Lecture Notes: Designing an Antibody Fv Against the Sulfur Reduction Protein DsrE

The target is the sulfur reduction protein DsrE from Archaea, and the chain shown may be one domain of it. The binder is an antibody Fv, a heavy and a light variable domain. Residues are numbered sequentially along each chain.

Target sequence: MVIFSRGEDSHRVEEGLRLVAAMLGMDQPTTVVFVDDGRGILREGALTDELMRDYLTTVSDLAGLYALDASMGKSEMDPALDVTPVTADELAGMMVECKAVVAY

Starting binder, heavy then light: VH: QVQLQESGPGLVKPSETLSLTCSVSGASSSNYSWIWIRQPAGKGLEWIGRFHPIGITNYNPSLRSRVTMSVDTSKNQFSLKLTSVTAADTAVYYCARYRIRLSGKSAIDYWGQGTLVTVSS VL: DIQMTQSPATLSASVGDRVSITCRASQSSDNRFAWYQQKPGKAPKLLIYKASNLQSGVPSRFSGSGSGSEFTLTISSLQPDDFAIYYCQQQYKGRLTFGQGTKVEIK

Folding the sequences together gives this model.
Amino acid sequence: MVIFSRGEDSHRVEEGLRLVAAMLGMDQPTTVVFVDDGRGILREGALTDELMRDYLTTVSDLAGLYALDASMGKSEMDPALDVTPVTADELAGMMVECKAVVAY
Amino acid sequence: QVQLQESGPGLVKPSETLSLTCSVSGASSSNYSWIWIRQPAGKGLEWIGRFHPIGITNYNPSLRSRVTMSVDTSKNQFSLKLTSVTAADTAVYYCARYRIRLSGKSAIDYWGQGTLVTVSS
Amino acid sequence: DIQMTQSPATLSASVGDRVSITCRASQSSDNRFAWYQQKPGKAPKLLIYKASNLQSGVPSRFSGSGSGSEFTLTISSLQPDDFAIYYCQQQYKGRLTFGQGTKVEIK
Repeated sequence: MVIFSRGEDSHRVEEGLRLVAAMLGMDQPTTVVFVDDGRGILREGALTDELMRDYLTTVSDLAGLYALDASMGKSEMDPALDVTPVTADELAGMMVECKAVVAY
Repeated sequence: QVQLQESGPGLVKPSETLSLTCSVSGASSSNYSWIWIRQPAGKGLEWIGRFHPIGITNYNPSLRSRVTMSVDTSKNQFSLKLTSVTAADTAVYYCARYRIRLSGKSAIDYWGQGTLVTVSS
Repeated sequence: DIQMTQSPATLSASVGDRVSITCRASQSSDNRFAWYQQKPGKAPKLLIYKASNLQSGVPSRFSGSGSGSEFTLTISSLQPDDFAIYYCQQQYKGRLTFGQGTKVEIK
């Protein structure tokens, strides 16, 4: 599992997206979750770098994306992204099923 | 309008390598991924592999050890190689386009005509 | 690995009949589910994407429904042009899987 929690650190967001893409290219099942300020990455126009938008869109298509307690309206989310809201209990259950959890 | 056309030898000998190229005409875009699919006569569709615009390639696990895909962006082409072929690899081979950036519209929207490859001694 | 079980294998019906084809996934799946029509000697054609959305240019007598692990393609009034093989398809974590196909024969 890869968790994005800090949307303001563009360098860490880039590192996380590259890791997820590499894992998916190696056929490693990867769950991708956005929490707290990391959920801001899912807004339309949030990523200014075109290559990073391509990475996020590809990750969305291959793995799907999860957002913890997505109080953010669907009109605020990038319409190109496949985002599934999850509760804290659902996220906890997903984490128990993973061999590793990495945060960015 | 997008057009996809498969090309390559129609006959391949057992134990040799099957090699196909898909030529893409029309707009090139990072909104799409590119697919090879095959269909043996009278049988169903089998996905072979998928190439994504950021360089990720996914393969059908049953074929992964024998399959390689490549892309030539300067020629708008993507290619398939399948090694160590047998009669079981005789099929119609399709190249296809998958929509990825249009949320809610993800699907294979264009297929090539297909090309028959026969594996025979 | 995800298995797609499509039923029936063959469906024989009269013009004007309402017919349904079912596809079951071996695991719970997301909304990357599609239906295709294939006529003899031709490439498949997209009918339905995201389980229920009609592709542009497809007649409105085609519809899709379902979620999770069970999906249905319905033809509300079967026409002679609908003689074909129908395939369901799912994308899950980068892998594409097709159902075995349903041959629709006009009686």

Every structure here is modelled, and every gain, loss or neutral effect is a computed estimate, not a measurement.

In the starting model, the heavy chain covers a largely helical surface. In CDR-H2, Arg50 forms a salt bridge with target Asp61, His52 packs against target Thr58 and Leu62, Ile54 against Asp54, Tyr55 and Thr58, and Ile56 against Ala21 and Leu62. In CDR-H3, Ile100 packs on Asp61, and Arg101 pairs with Asp54 while lying near the like-charged Arg53. The light chain closes around target Asp61: Arg32 in CDR-L1 bridges to Asp82 and hydrogen-bonds the backbone of Ser60 and Asp61, while Gln91, Lys93 and Gly94 in CDR-L3 add further hydrogen bonds. The surface thus offers acidic residues beside small greasy patches. Each variant below is compared with the template, the best design so far.

1. The mutation heavy p.Ile100Leu, in CDR-H3, is predicted to enhance affinity for the target compared with the starting design, and the variant becomes the template. Ile100 packs on target Asp61; Leu100 packs on Thr57 instead, and the modelled pose shifts. Heavy Ser30 gains a hydrogen bond to Glu50, though heavy Asn58 loses one to the backbone of Leu24. The two side chains are equally greasy and equal in size, so the difference probably lies in their shape.

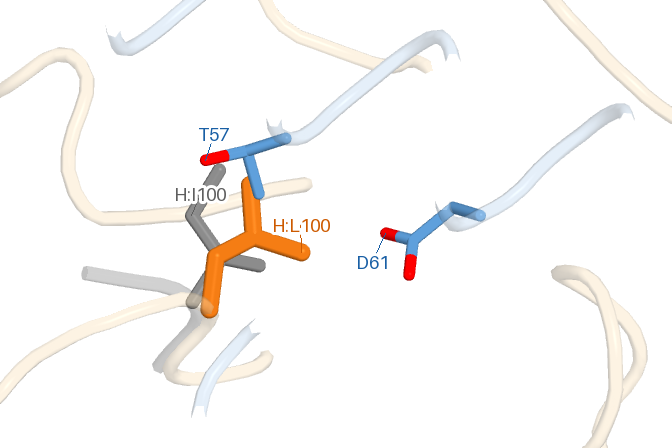
Close-up of heavy p.Ile100Leu with target Thr57 and Asp61, the old binder laid onto the new pose; the old side chain is gray, the new one orange and the target's residues blue. Dashes in these pictures mark polar contacts in a single prediction; the text goes by what most predictions agree on, which may be fewer bonds.

2. With light p.Arg32Gly installed in CDR-L1, the binder is predicted to prove inferior, and the template stays. In the template, Arg32 forms a salt bridge with target Asp61 and hydrogen-bonds the backbone of Ala80. Gly32 has no side chain and makes no steady contact with the target. Because this mutation stands alone, the loss can be assigned to it, and the missing positive charge is the likely reason.

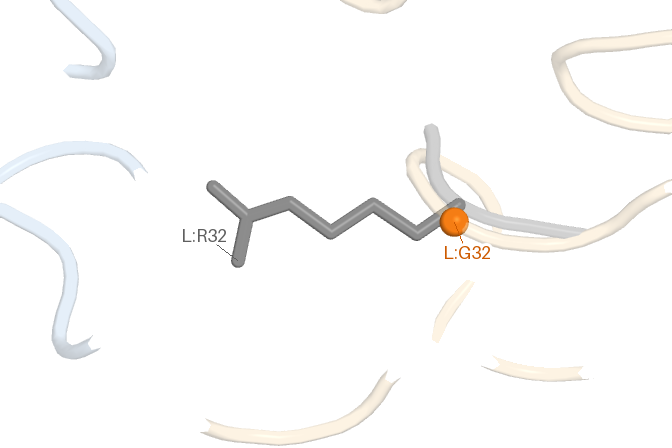
Close-up of light p.Arg32Gly, the old binder laid onto the new pose, with no target residue close enough to be drawn.

3. In the variant combining heavy p.Pro53Leu, heavy p.Ile54Leu, heavy p.Ser103Ala and light p.Arg32Lys, recognition of the target is predicted to be poorer, and the template is kept. In CDR-H2, Leu53 loses the packing of Pro53 on target Asp54, and Leu54 keeps Asp54 and Tyr55 but loses Thr58. In CDR-H3, Ala103 gives up a glancing touch on Pro79. Elsewhere, heavy Arg50 loses its salt bridge with Asp61. Light Lys32 still pairs with Asp61, so the heavy-chain changes are the likelier source of the loss, though none is tested alone.

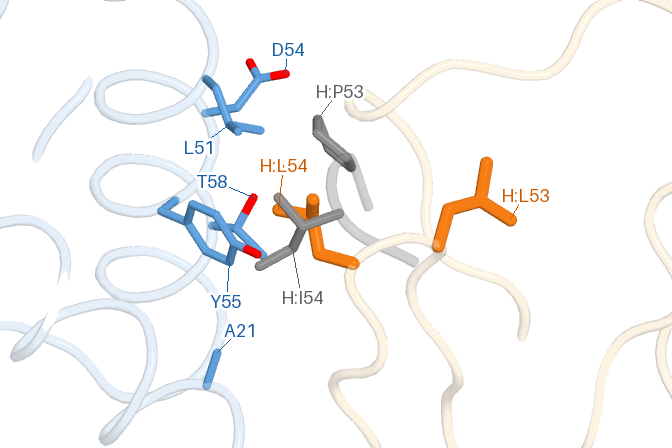
Close-up of heavy p.Ile54Leu and p.Pro53Leu with target Ala21, Leu51, Asp54, Tyr55 and Thr58.

4. When heavy p.Ile54Trp, heavy p.Ile56Leu, heavy p.Leu100Ile and light p.Arg32His are introduced together, the complex with the target is predicted to be far weaker, and the template is unchanged. There, Ile54 packs on target Asp54, Tyr55 and Thr58, Ile56 on Ala21, Gly25 and Leu62, and Leu100 on Thr57, while light Arg32 pairs with Asp61. The variant has no reliable modelled pose, so its new contacts cannot be read. Tryptophan is much larger than isoleucine and may not fit at 54, but the four changes cannot be separated.

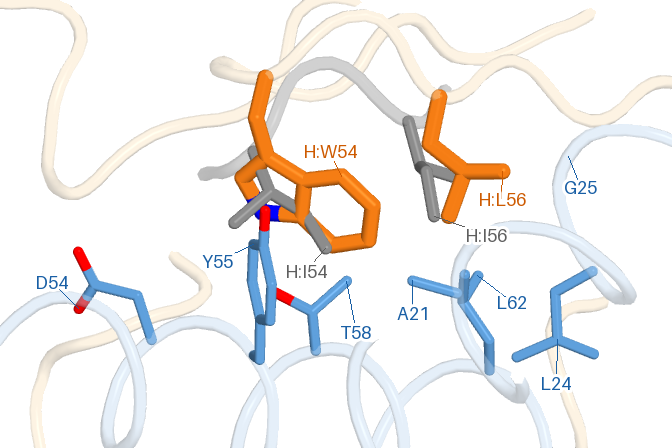
Close-up of heavy p.Ile54Trp and p.Ile56Leu with target Ala21, Leu24, Gly25, Asp54, Tyr55, Thr58 and Leu62.

5. The mutations heavy p.Asn31Gly, heavy p.His52Phe and light p.Arg32Lys, compared with the template, are predicted to enhance affinity for the target, and this variant becomes the new template. In CDR-H1, Asn31 has no steady contact, whereas the backbone of Gly31 hydrogen-bonds target Asp54. In CDR-H2, Phe52 packs on Thr58, Asp61 and Leu62, just as His52 does. Light Lys32 keeps both the salt bridge with Asp61 and the hydrogen bond to the backbone of Ala80, presumably because it keeps the positive charge. The gain belongs to the set, not to any one member.

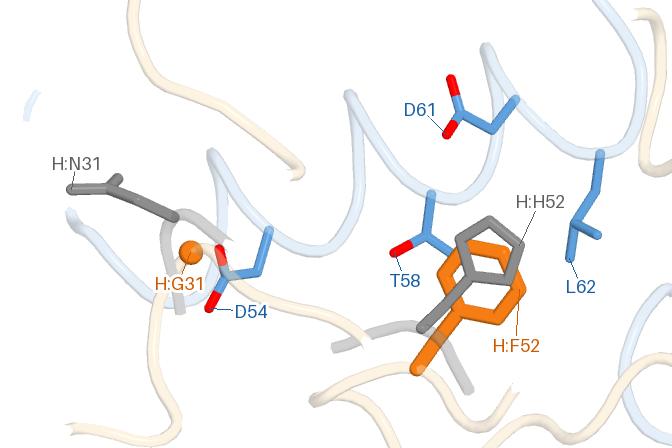
Close-up of heavy p.His52Phe and p.Asn31Gly with target Asp54, Thr58, Asp61 and Leu62.

6. With light p.Gly94Val installed in CDR-L3, the binder is predicted to be inferior, and it is not carried forward. Gly94 and target Asp61 share a backbone-to-backbone hydrogen bond. Val94 loses it and packs on Leu62 instead. At a distance, heavy Gly31 loses its bond to Asp54 and heavy Phe52 its packing on Asp61, despite new hydrogen bonds from light Lys32 and Gln91 to Asp61. The added bulk of valine probably disturbs a close approach that glycine allows.

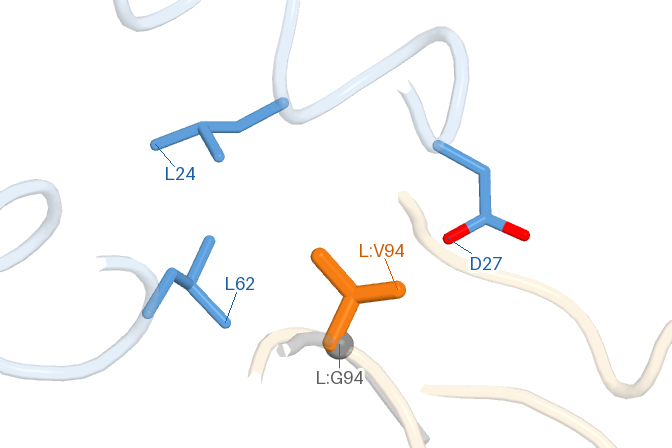
Close-up of light p.Gly94Val with target Leu24, Asp27 and Leu62, the old binder laid onto the new pose.

7. In the variant with heavy p.Gly31Lys, heavy p.Pro53Asn, heavy p.Arg101Gln and light p.Gln91Lys, recognition of the target is predicted to be intact, about equal to the template, which therefore stays. Heavy Arg101 gives up its salt bridges with target Glu50 and Asp54, and Gln101 packs on Ala80. Asn53 loses the packing on Asp54. In exchange, heavy Lys31 pairs with Asp54 and light Lys91 with Asp61. The new positive charges may offset the one removed, but the set does not show how much each change costs or gives.

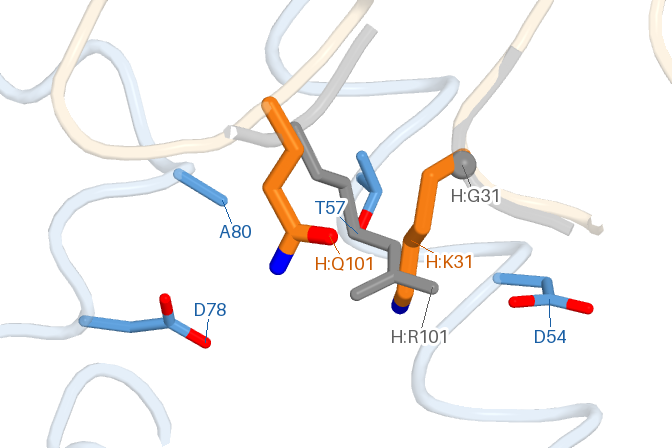
Close-up of heavy p.Arg101Gln and p.Gly31Lys with target Asp54, Thr57, Asp78 and Ala80, the old binder laid onto the new pose.

8. When heavy p.Lys105Ser, light p.Phe33Val, light p.Gln91Asn and light p.Arg95Ile are introduced, the complex with the target is predicted to be tighter, and the variant becomes the template. In CDR-H3, Lys105 has no steady contact, while Ser105 packs on target Ala80; a small side chain may suit that spot. In CDR-L3, Asn91 hydrogen-bonds Asp61 itself, where Gln91 bonds its backbone. Light residues 33 and 95 touch nothing steadily before or after. Light Lys50 now reaches the backbone of Pro79, and heavy Leu100 packs on Asp61. No single mutation can claim the gain.

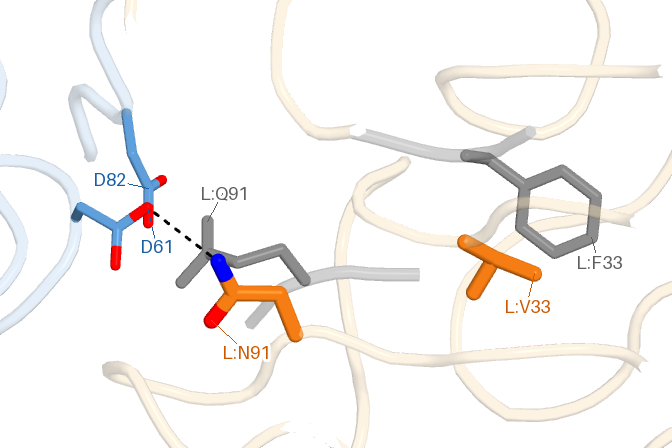
Close-up of light p.Gln91Asn and p.Phe33Val with target Asp61 and Asp82.

9. The mutations heavy p.Phe52Leu, heavy p.Ser105Asp and light p.Lys32Gln are predicted to reduce affinity for the target greatly compared with the template, which stays. Leu52 keeps target Thr58 and Leu62 but loses Asp61. Asp105 loses the packing on Ala80. Light Lys32, which now pairs with Asp82, gives way to a glutamine with no steady contact. Heavy Arg101 gains contacts with Ala80, Leu81 and Asp82, yet these do not rescue the prediction. Losing the positive charge at light 32 is a likely contributor, not a proven cause.

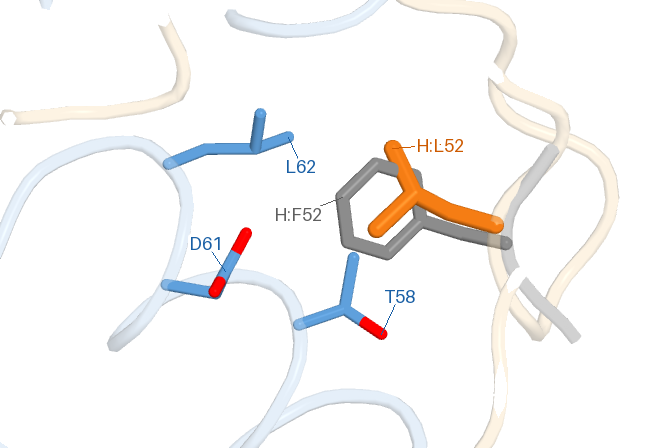
Close-up of heavy p.Phe52Leu with target Thr58, Asp61 and Leu62.

10. With heavy p.Arg50Ile, heavy p.Tyr98Phe and heavy p.Arg101Asn installed, the binder is predicted to prove far inferior, and the template is retained. Arg50 pairs with target Asp61, Arg101 pairs with Glu50 and Asp54, and Tyr98 only grazes Asp61. No trustworthy pose is modelled for the variant. Two positive charges facing an acidic surface are gone, which plausibly weakens the complex, although the share of each mutation is unknown.

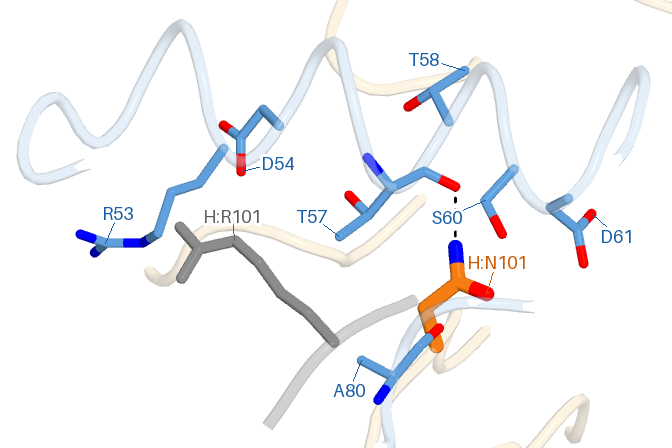
Close-up of heavy p.Arg101Asn with target Arg53, Asp54, Thr57, Thr58, Ser60, Asp61 and Ala80.

11. In the light p.Lys32Phe variant, recognition of the target is predicted to be poorer, and the template remains. Lys32 forms a salt bridge with target Asp82; Phe32 makes only slight contact with it. Heavy Arg101 also loses its salt bridge with Asp54 and its packing on Arg53 and Thr57. As a single change, this one is informative: an aromatic ring cannot replace the positive charge beside an aspartate, which probably explains the loss.

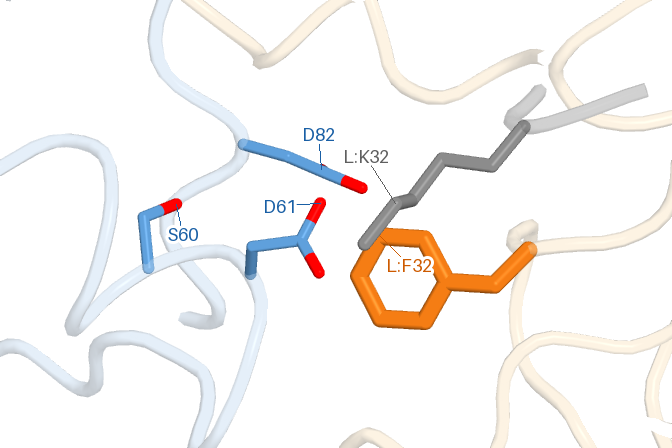
Close-up of light p.Lys32Phe with target Ser60, Asp61 and Asp82.

12. When light p.Lys32Tyr, light p.Asn91Tyr and light p.Lys93Arg are introduced, the complex with the target is predicted to be far weaker, and the template holds. Tyr32 loses the salt bridge with target Asp82. Tyr91 gains contact with Asp61, including its backbone, and Arg93, like Lys93, has only marginal contact. Heavy Gly31 loses its bond to Asp54, and heavy Ser105 its packing on Ala80. The lost charge at light 32 is again a reasonable suspect, but the changes come together.

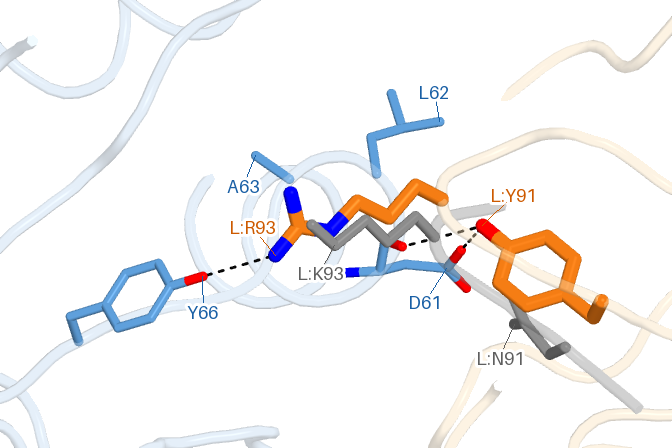
Close-up of light p.Lys93Arg and p.Asn91Tyr with target Asp61, Leu62, Ala63 and Tyr66.

13. The mutation heavy p.Tyr98Lys, in CDR-H3, is predicted to reduce affinity for the target greatly compared with the template, which stays. Tyr98 merely brushes target Asp61, while Lys98 forms a salt bridge with it. Heavy Ser105 loses its packing on Ala80, and light Asp30 comes near the like-charged Asp82. These contacts do not explain so large a loss; on paper, the mutation gains a favorable pair. A new salt bridge is no guarantee of a better predicted binder.

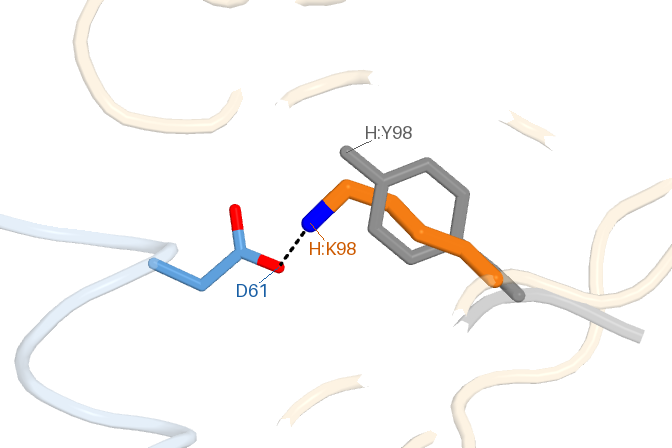
Close-up of heavy p.Tyr98Lys with target Asp61.

14. With heavy p.Trp34Leu, heavy p.Leu100Gly, heavy p.Ser105Lys and light p.Asn91Arg installed, the binder is predicted to prove inferior, and the template is kept. Light Arg91 gains a salt bridge with target Asp61. Against that, Gly100 loses the packing of Leu100 on Asp61, and Lys105 loses that of Ser105 on Ala80. Heavy residue 34 has no steady target contact either way. Removing the greasy side chain at 100 probably hurts, but its effect is not isolated.

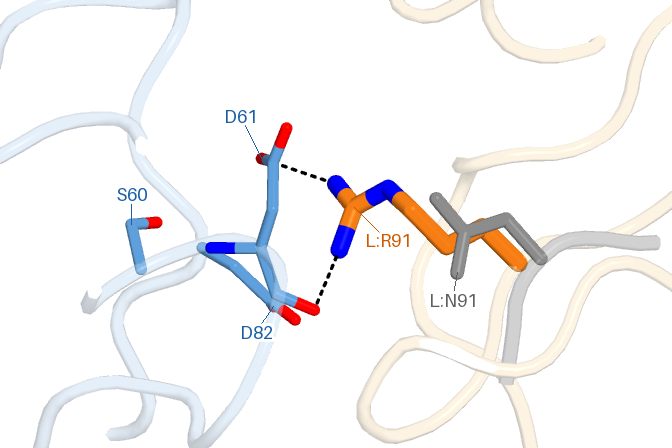
Close-up of light p.Asn91Arg with target Ser60, Asp61 and Asp82.

15. In the variant with heavy p.Ile54Phe, heavy p.Ile56Trp and light p.Gly94Ala, recognition of the target is predicted to be much poorer, and the template is unchanged. There, Ile54 packs on target Asp54, Tyr55 and Thr58, Ile56 on Ala21, Gly25 and Leu62, and Gly94 shares a backbone hydrogen bond with Asp61. No dependable pose is available for the variant. The larger aromatic side chains may crowd the surface, though the alanine could also contribute.

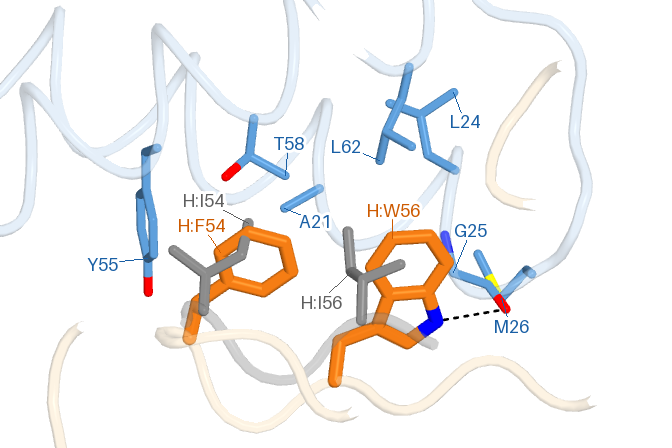
Close-up of heavy p.Ile56Trp and p.Ile54Phe with target Ala21, Leu24, Gly25, Met26, Tyr55, Thr58 and Leu62.

16. When heavy p.Phe52Asp is introduced in CDR-H2, the complex with the target is predicted to be no different, and the template stays. Phe52 packs on target Thr58, Asp61 and Leu62; Asp52 keeps only Thr58. An acidic residue near Asp61 would not usually look promising. Light Lys32, however, gains a salt bridge with Asp61, which may compensate. The aromatic ring at 52 therefore appears dispensable in this setting.

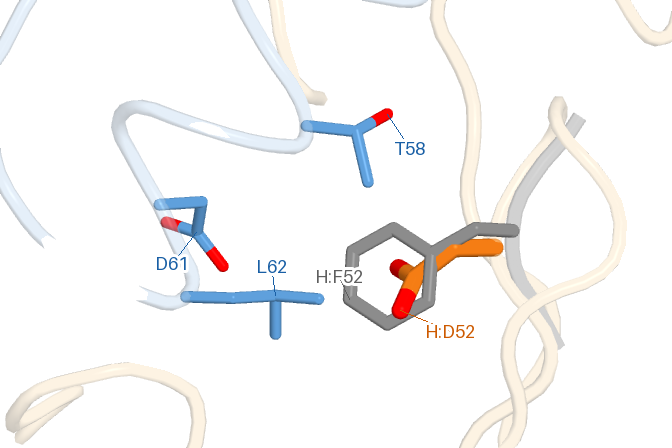
Close-up of heavy p.Phe52Asp with target Thr58, Asp61 and Leu62.

17. The mutations heavy p.Ser30Arg, heavy p.Ile56Gln, heavy p.Arg101Asn and light p.Gly94Glu are predicted to reduce affinity for the target greatly compared with the template, which is retained. Ser30 hydrogen-bonds target Glu50 and Asp54, Ile56 packs on Ala21, Gly25 and Leu62, Arg101 pairs with Glu50 and Asp54, and Gly94 bonds Asp61 through its backbone. The variant's pose is too uncertain to show what replaces these contacts. Glu94 would put a negative charge close to Asp61, a plausible but unisolated problem.

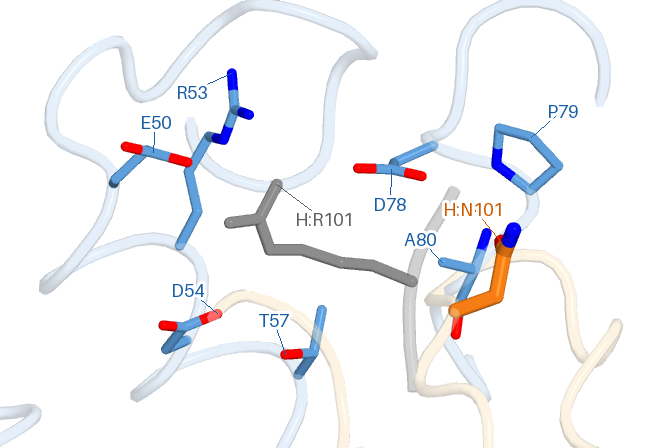
Close-up of heavy p.Arg101Asn with target Glu50, Arg53, Asp54, Thr57, Asp78, Pro79 and Ala80, the variant laid onto the earlier design's pose.

18. With heavy p.Ser30Lys, heavy p.Phe52Asp and light p.Gly94Asp installed, the binder is predicted to prove far inferior, and the template stands. Ser30 loses a position from which it hydrogen-bonds target Glu50 and Asp54, and Gly94 one from which it bonds Asp61. Again the pose cannot be trusted. Since p.Phe52Asp alone is predicted to be neutral, suspicion falls on the other two or on the combination; an acidic residue at light 94, near Asp61, is one likely difficulty.

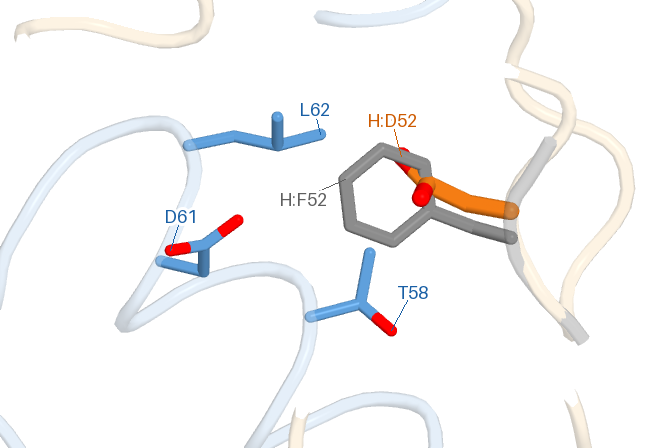
Close-up of heavy p.Phe52Asp with target Thr58, Asp61 and Leu62.

The overall best is the variant from paragraph 8. It differs from the start by heavy p.Asn31Gly, p.His52Phe, p.Ile100Leu and p.Lys105Ser, and light p.Arg32Lys, p.Phe33Val, p.Gln91Asn and p.Arg95Ile. It is predicted to bind far better than the starting design, and its modelled interface carries moderate confidence.

Final binder, heavy then light: VH: QVQLQESGPGLVKPSETLSLTCSVSGASSSGYSWIWIRQPAGKGLEWIGRFFPIGITNYNPSLRSRVTMSVDTSKNQFSLKLTSVTAADTAVYYCARYRLRLSGSSAIDYWGQGTLVTVSS VL: DIQMTQSPATLSASVGDRVSITCRASQSSDNKVAWYQQKPGKAPKLLIYKASNLQSGVPSRFSGSGSGSEFTLTISSLQPDDFAIYYCQQNYKGILTFGQGTKVEIK

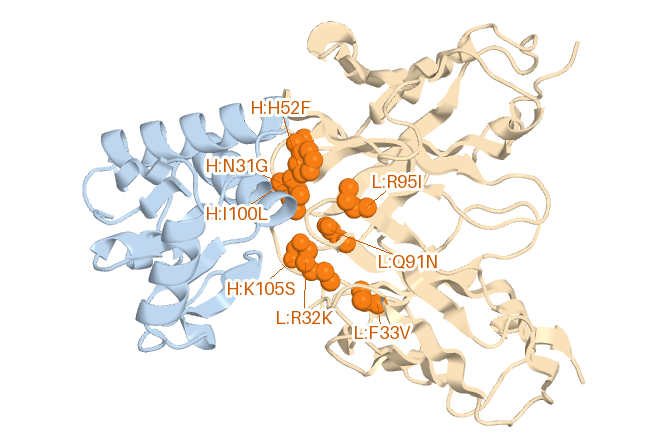
The whole final complex, with the target pale blue, the binder pale orange, and the side chains that differ from the start shown as orange spheres.

What does this target want from a binder? The predictions favor positive charge facing its acidic residues. The clearest case is light 32: losing the charge to glycine or phenylalanine is unfavorable even as a single change, while lysine serves well in the best design. Heavy Arg50 and Arg101 face Asp61, Glu50 and Asp54, and are best kept, though the evidence there comes from combined changes, and Gln101 is tolerated in one of them.

Light 94 favors glycine. Valine alone is unfavorable, and alanine, glutamate and aspartate appear only in much weaker combinations. Heavy Tyr98 should also stay: lysine is strongly unfavorable despite its new salt bridge, for reasons the contacts do not reveal.

Among the greasy positions, heavy 100 favors leucine over isoleucine. Isoleucine at heavy 54 and 56 is the cautious choice, since every replacement tried there sits in a losing combination. Heavy 52 is more forgiving, as phenylalanine and aspartate are predicted to be equivalent there. A small serine at heavy 105, glycine at heavy 31 and asparagine at light 91 all belong to the best design, but their separate contributions remain untested.

Avoid removing the charge at light 32, adding side chains at light 94, and judging a mutation only by the contacts it gains.